The binding site on this target, a capsid decoration protein from Getseptimavirus (possibly a single domain of it), poses a problem of polar and nonpolar chemistry combined. Its strands and loops offer backbone groups that need hydrogen-bond partners, interspersed with hydrophobic and charged side chains. The binder is an 84-residue minibinder. All structures and binding outcomes here are computational predictions, with nothing measured.

Target sequence: MAIATTVYEDAHLIDLADYLASKGNRIALFYGDTRVGTVYADTTWGTSAAVTEGGVRLGRKPGSTVTINVGASVVPNGTVIDRYGVYNGTTLLRKVGLNIAAVVNDGSIAFSVDVTPVIKVGPKA

Starting binder: DKKYFYDFKKGNSIVEIELKGRTYYLVAIPDDGSGRYLLVIYDENGNIVLQLSSKDEKLAKRALRNIVRYIRDNNELKFILDLD

Co-folded model of the target and the binder:
């Protein structure tokens, strides 16, 4: 017997994505649960829309690409940068997995990172 | 896809570049074990400096091009970490 799934209407999904965006736009990098130094960049949230991904209707709101500069020796050797975090000032709101994992084998080298953050919200598929 | 990776320095091809007066070697290879595309940067002594991996070949290829271009133009290491 099939059980009906939860369906959010498009306008509701858009409102949810807009709400999350309204709470903060500061982007930082993470390795596991540890933030990379104190560096950050502020995104500008773009236009929200309802989209279908993997058979699930979601609210999606992309942010502008930001560049985060990581100085030499900010992270230990072997650090795996695998997520970004979204902040409201100093309050962490969420951590989001990255599509590219970076292992910083030699942390003595300074580098910068481009991140294009995206809000995705809706029922789980 | 495999065509782009093959045509663009498929496996163990070494691209030599200078960053802030030091020599580095960049290699783009597919990771046979996980289906991920791997970009490895080696220093002049052959030590691994940085590894980027992605299941998306287009992102891996773009990351390689971006690193090389950015170093040549700006003498700085910059790489892309995308959510999608």
């Amino acid at each position: 017997m099939a059980i009906a799934t939860t369906v959010y209407e498009d306008a509701h999904l858009i409102d949810l994505a807009d709400y999350l965006a309204s709470k903060g736009n500061r982007i930082a990098l993470f390795y596991g649960d540890t933030r990379v130094g104190t560096v950050y960049a502020d995104t500008t949230w773009g236009t929200s829309a309802a989209v279908t991904e993997g058979g699930v209707r979601l609210g999606r709101k992309p942010g502008s690409t930001v560049t985060i500069n990581v100085g030499a020796s900010v992270v230990p050797n072997g650090t795996v940068i695998d997520r970004y975090g979204v902040y409201n000032g100093t309050t962490l709101l969420r951590k989001v997995g990255l599509n590219i994992a970076a292992v910083v084998n030699d942390g003595s080298i300074a580098f910068s990172v481009d991140v294009t953050p995206v809000i995705k919200v809706g029922p789980k598929a | 896809d495999k065509k782009y990776f093959y045509d663009f320095k498929k496996g163990n091809s070494i691209v030599e570049i200078e960053l802030k007066g030091r020599t580095y070697y960049l290699v783009a290879i597919p990771d046979d074990g996980s289906g991920r595309y791997l970009l490895v940067i080696y220093d002049e002594n052959g030590n691994i400096v940085l590894q980027l991996s992605s299941k998306d070949e287009k992102l891996a290829k773009r990351a390689l091009r971006n690193i090389v271009r950015y170093i040549r133009d700006n003498n700085e290491l910059k790489f892309i970490l995308d959510l999608d």

The starting design, the first incumbent, pairs strand 4 with the backbone of target residues Ala101 to Asp106, and strand 5 and the following loop with target Ser112 and Asp114. Each candidate adds swaps to the incumbent and is compared with it.

## Candidate 1

L77V/I80N alters strand 5, where binder Leu77 packs against target Phe111 and pairs with the Ser112 backbone, while binder Ile80 grazes target Ile100 and Asp114. The candidate ranks lower. Val77 keeps both contacts and Asn80 rests on target Asp114, but binder Asp84 loses its salt bridge to target Arg60. The shorter valine may cover Phe111 less well.

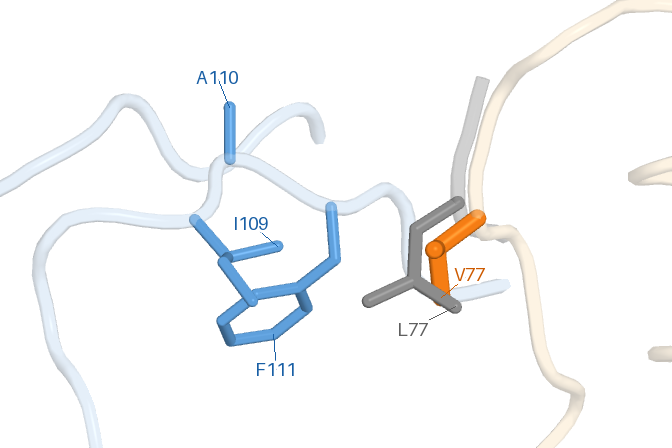
L77V near target Ile109, Ala110 and Phe111, with the old side chain gray, the new one orange and target residues blue. Each close-up shows one of several predicted models, with close polar atoms joined by dashes; the text counts only contacts that most of the models share.

## Candidate 2

L52M/L77M replaces the strand 4 leucine lying on target Ile100 and Ala102, and the leucine on target Phe111. It is predicted to destabilize the complex severely, and no reliable binding mode emerges. Flexible methionine may fit these surfaces less snugly than leucine.

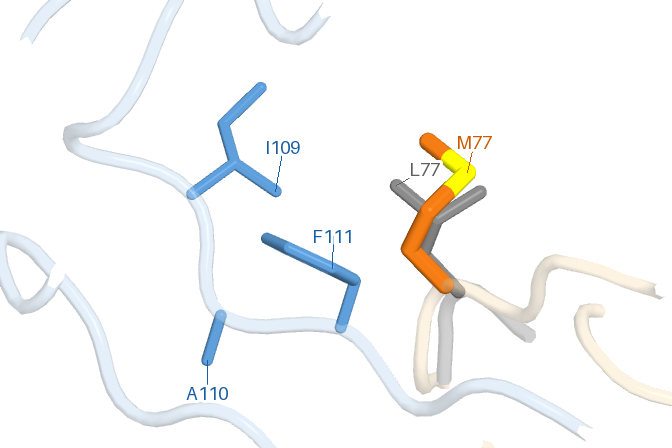
L77M beside target Ile109, Ala110 and Phe111.

## Candidate 3

R36F/L52K/K78D changes binder Arg36, a loop residue without steady target contact, the nonpolar contact at Leu52, and Lys78, which forms a salt bridge with target Asp114. The combination is computed to be highly unfavorable, leaving the binder's placement uncertain. A charge on the hydrophobic patch and an acid facing Asp114 are both plausible causes.

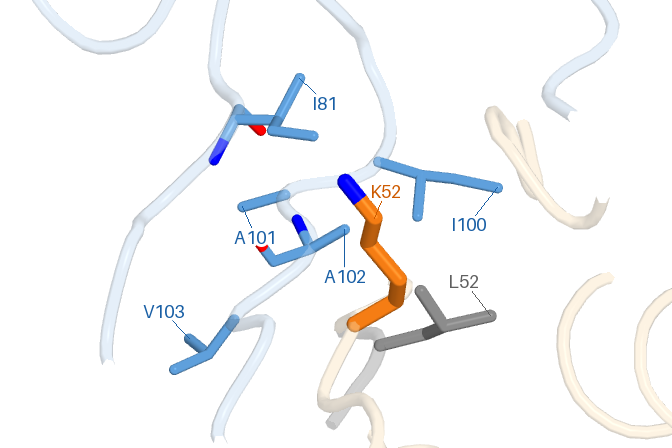
L52K, overlaid on the incumbent's pose, near target Ile81 and Ile100 to Val103.

## Candidate 4

In Q51R/L59S/L81F, binder Gln51 starts out paired with target Val103 and hydrogen-bonded to Asn105. Binder Leu59, in helix 1, brushes target Asn99 and Ile100, and the loop's Leu81 nestles among target Leu98, Ile100, Ala102 and Val113. The candidate ranks far lower, without a dependable pose. Phenylalanine may not fit that cluster, although the other swaps could contribute.

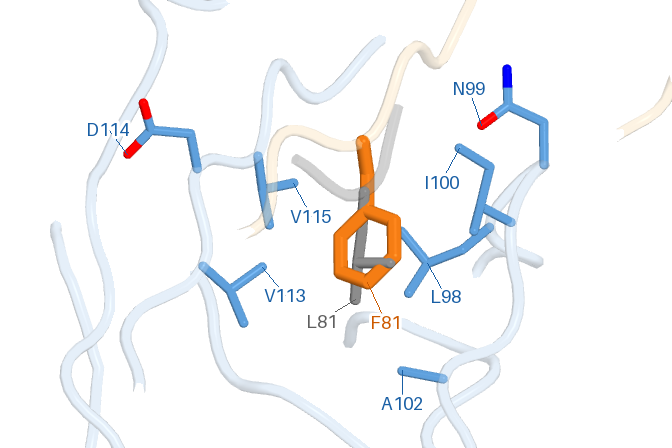
L81F among target Leu98 to Ile100, Ala102 and Val113 to Val115.

## Candidate 5

L52F/L77M again changes the binder leucines on target Ile100/Ala102 and Phe111. It underperforms badly in silico, with no trustworthy arrangement of the chains. Because L77M also appears in candidate 2, neither result can be assigned to position 52 alone.

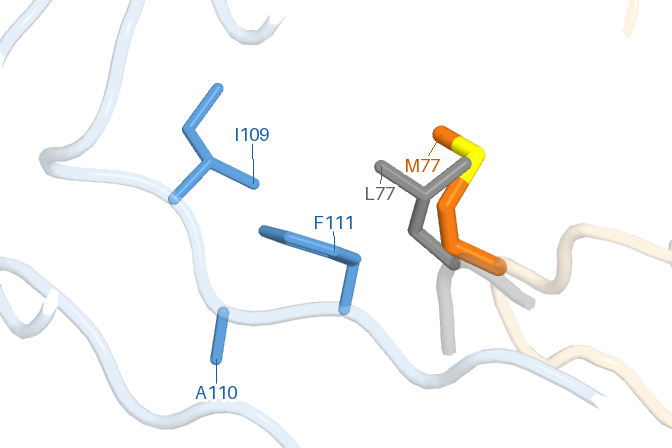
L77M with target Ile109, Ala110 and Phe111.

## Candidate 6

L52Y/L81S/D82E replaces both binder leucines that touch target Ile100 and Ala102, plus Asp82, which skims target Leu98, Asn99, Asp114 and Thr116. The swaps are predicted to impair binding greatly, and docking is unresolved. Small, polar serine would probably leave the hydrophobic cluster poorly covered.

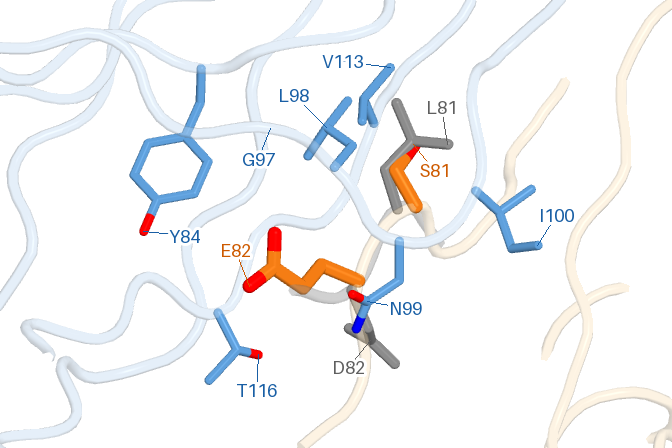
L81S/D82E near target Tyr84, Gly97 to Ile100, Val113 and Thr116.

## Candidate 7

I48F/S53T/L77E involves binder Ile48, against target Asn105; Ser53, paired with the target Ala101 backbone; and Leu77, on target Phe111. This candidate ranks much lower and finds no convincing pose. A carboxylate against an aromatic face is the likeliest mismatch, though it is not tested alone.

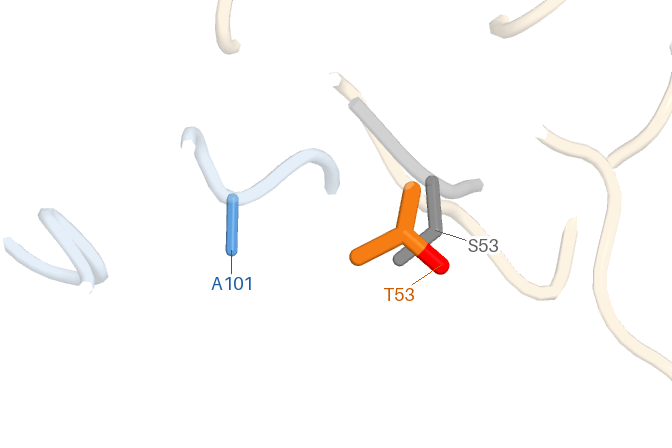
S53T beside target Ala101.

## Candidate 8

Y24F/F79K changes binder Tyr24, a strand 2 residue just reaching target Ile109, and Phe79, which packs against target Ala102, Phe111 and Val113 while pairing with Ser112 and Asp114. A large destabilization of the complex is predicted, with no well-defined interface. Burying lysine's charge probably costs more than removing a peripheral hydroxyl.

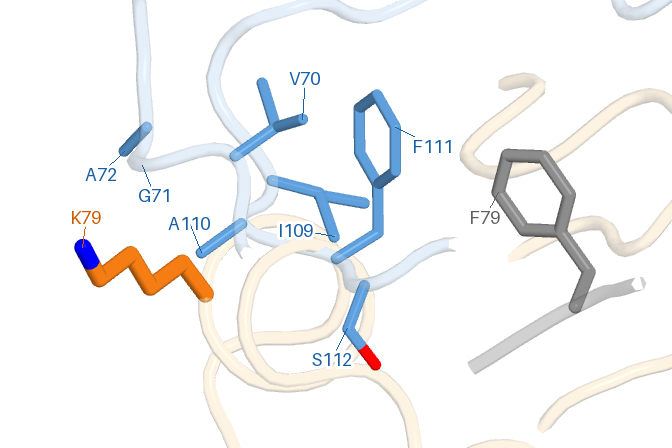
F79K, overlaid on the incumbent's pose, near target Val70 to Ala72 and Ile109 to Ser112.

## Candidate 9

L50I/D82H replaces binder Leu50, which rests on target Val104, and Asp82, with its glancing contacts around target Asn99 and Thr116. The pair is predicted to improve binding and becomes the incumbent.

His82 packs against target Tyr84, Leu98, Asn99 and Val115, hydrogen-bonds to the side chain and backbone of Asn99, and pairs with the Thr116 backbone. Ile50 makes only light contacts, and binder Phe79 no longer packs on target Ala102 or Val113. Histidine is the likelier source of the gain, since its ring can both cover nonpolar surface and form hydrogen bonds, but the swaps are not separated.

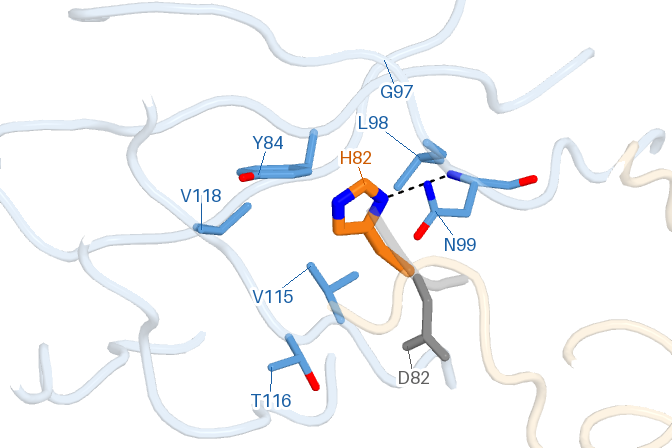
D82H among target Tyr84, Gly97 to Asn99, Val115, Thr116 and Val118.

## Candidate 10

Y24W/I50N/L83M alters binder Tyr24, now packed on target Ile109; Ile50, loosely touching target Val103 to Asn105 and Phe111; and Leu83, whose backbone bonds to target Asn99. The result is computed to be unfavorable. Trp24 and Met83 preserve their contacts, and Asn50 adds a hydrogen bond to the target Val103 backbone. That bond may not repay placing an amide in largely nonpolar surroundings.

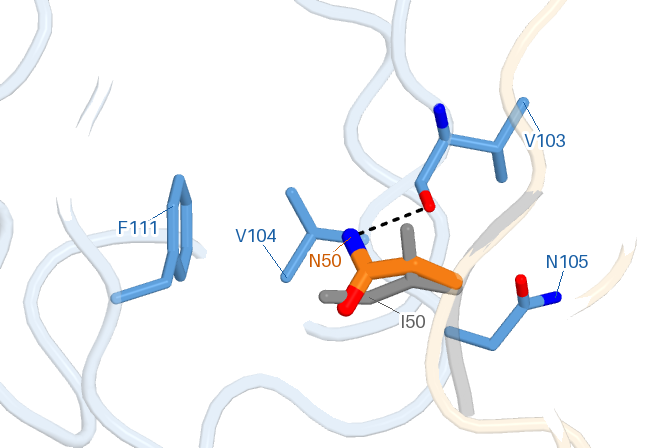
I50N near target Val103 to Asn105 and Phe111.

## Candidate 11

V49N/L81E changes binder Val49, paired with the backbones of target Asn105 and Asp106, and Leu81, in the hydrophobic cluster and now backbone-bonded to target Asn99, Ile100 and Asp114. The candidate underperforms markedly in silico, and its binding mode is uncertain. Glutamate would bury a charge close to the target's acidic Asp114.

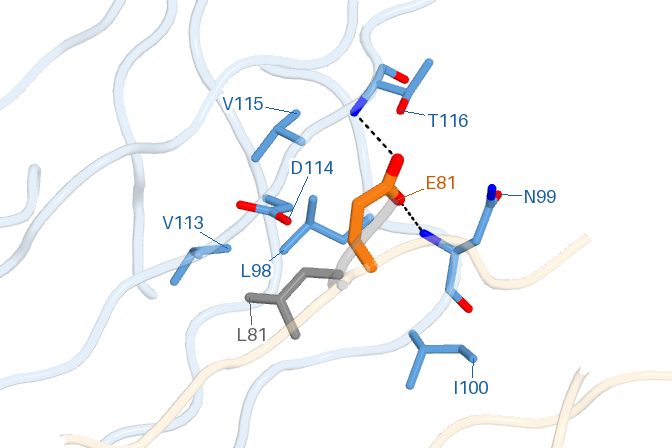
L81E near target Leu98 to Ile100 and Val113 to Thr116.

## Candidate 12

K78H/L81K replaces the binder lysine bridging to target Asp114 and the leucine in the same cluster. Binding is predicted to be severely impaired, with no credible pose. Mostly neutral histidine would weaken the salt bridge. Candidates with aromatic, small polar, acidic and basic residues at 81 all fare poorly, suggesting that both shape and hydrophobicity matter there.

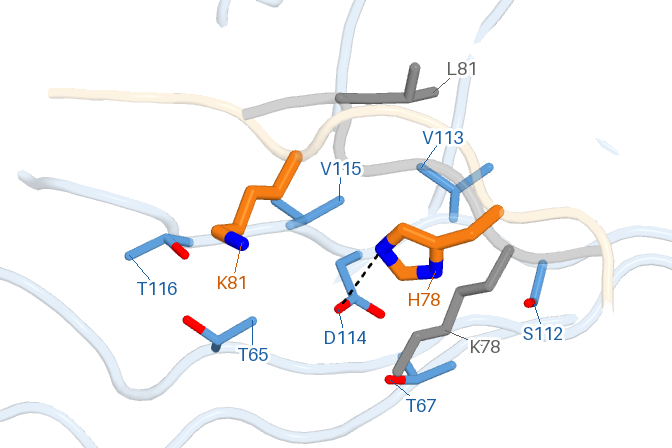
L81K/K78H near target Thr65, Thr67 and Ser112 to Thr116.

## Candidate 13

Q51K/L77A swaps binder Gln51, which contacts target Val103 and Asn105, and Leu77, on target Phe111. It ranks far below the incumbent and cannot be placed with confidence. Alanine would leave Phe111 largely uncovered, and lysine may suit position 51 poorly, as arginine may have in candidate 4.

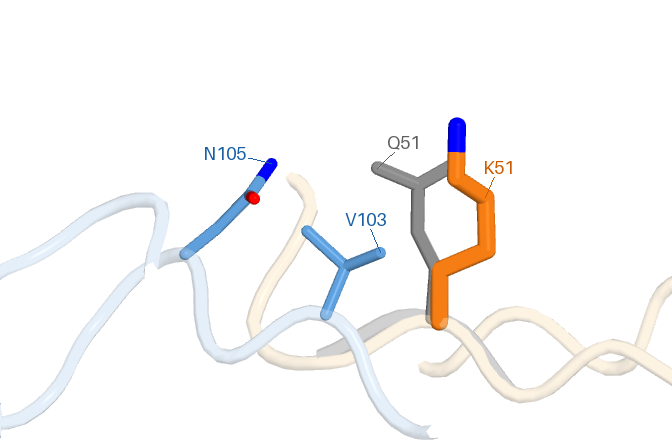
Q51K beside target Val103 and Asn105.

## Candidate 14

L52I/K78F/F79Y changes the binder's contacts with target Ile100/Ala102, Asp114 and Phe111, respectively. The set is computed to be strongly unfavorable and yields no reliable complex. Phe78 cannot form the salt bridge, which may outweigh or compound the two conservative swaps.

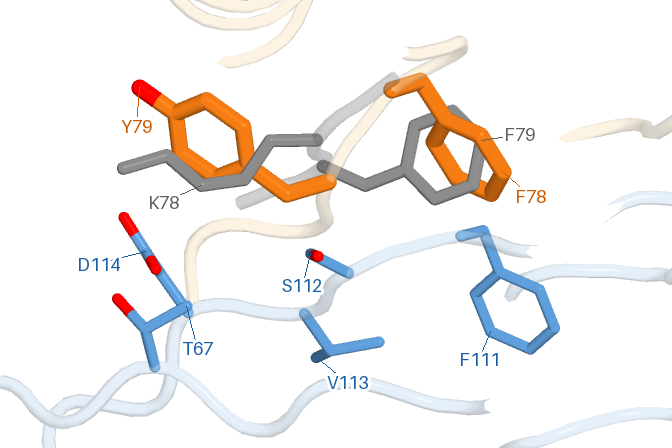
F79Y/K78F near target Thr67 and Phe111 to Asp114.

## Candidate 15

F79L/H82N replaces binder Phe79, on target Phe111, and His82, with its network around target Tyr84 and Asn99. The swaps are predicted to destabilize the complex. Leu79 retains its predecessor's contacts. Asn82 still touches target Leu98 and Val115 and bonds to the Asn99 and Thr116 backbones, but loses the packing on Tyr84 and Asn99 and the bond to Asn99's side chain. Either missing ring could explain the decline.

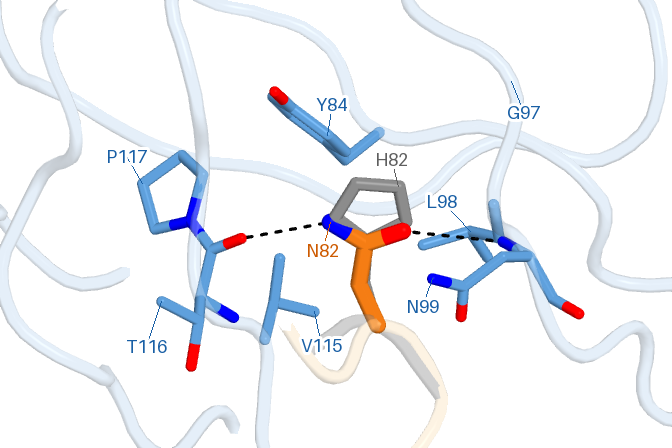
H82N among target Tyr84, Gly97 to Asn99 and Val115 to Pro117.

## Candidate 16

V49A/L83I/D84N changes binder Val49 and Leu83, which hydrogen-bond to the target through their backbones, and the terminal Asp84, which forms a salt bridge with target Arg60 and packs on Val118. The candidate outperforms the incumbent by a wide margin in silico and replaces it.

Ala49 and Ile83 keep the backbone bonds, while Asn84 merely brushes target Arg60 and Thr116 to Val118. Binder Ile48 trades packing on target Asn105 for a backbone hydrogen bond, and Ile50 settles onto target Ile109. Hydrogen bonds from binder Gln51 to target Asn105 and from binder Ser54 to target Asn99 disappear. These contacts do not clearly explain so large a gain.

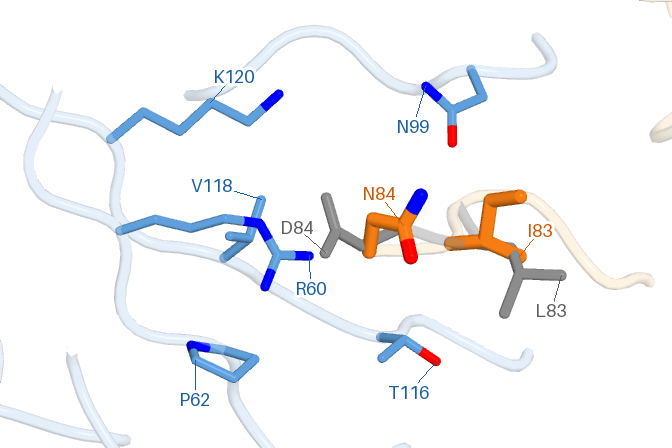
D84N/L83I near target Arg60, Pro62, Asn99, Thr116, Val118 and Lys120.

## Candidate 17

I67L/F79L changes binder Ile67, a helix 1 residue with no persistent target contact, and Phe79, on target Phe111. It ranks lower. Leu67 makes no steady contact either, and Leu79 keeps the same partners. Elsewhere, some contacts form, including a bond from binder Lys78 to target Thr67, but the newly gained Ile48 and Ile50 contacts vanish. Together with candidate 15, this suggests that an aromatic ring suits Phe111 better, although F79L is never tested alone.

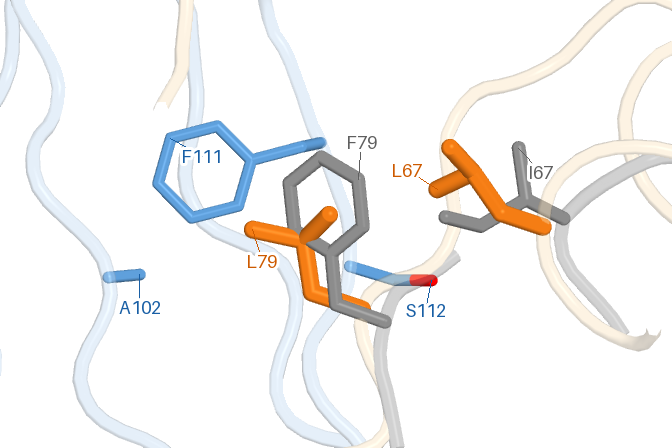
F79L/I67L with target Ala102, Phe111 and Ser112.

## What the predictions favor

The best design is candidate 16, carrying V49A/L50I/D82H/L83I/D84N. It ranks far higher than the start, and its interface is predicted with confidence.

Final binder: DKKYFYDFKKGNSIVEIELKGRTYYLVAIPDDGSGRYLLVIYDENGNIAIQLSSKDEKLAKRALRNIVRYIRDNNELKFILHIN

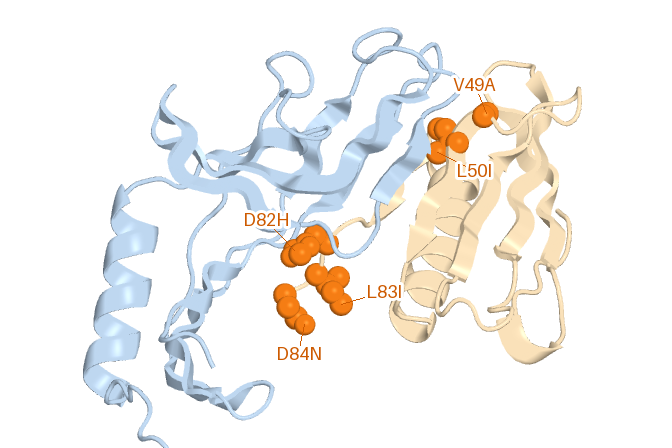
The final complex, with the target pale blue, the binder pale orange and side chains differing from the start as orange spheres.

The predictions favor backbone pairing along both target segments: binder residues 49, 51 and 53 with target Ala101 to Asp106, and 77, 79, 81 and 82 with target Ser112 to Thr116. Between them, they favor hydrophobic side chains of suitable shape: binder Leu52 on target Ile100 and Ala102, Leu81 in the Leu98/Ile100/Ala102/Val113 cluster, Leu77 and Phe79 on Phe111, and Ile50 on Ile109. At the margins, they favor a positive charge at binder position 78 facing target Asp114, and histidine at 82, combining packing on target Tyr84 with hydrogen bonds to Asn99. Alanine suffices at binder position 49, and the terminal salt bridge to target Arg60 appears dispensable.

Because swaps always come in groups, these preferences are inferences. They argue against removing binder Lys78 and against charged, polar or reshaped side chains at binder positions 52, 77, 79 and 81, where even conservative replacements appear only in lower-ranking candidates.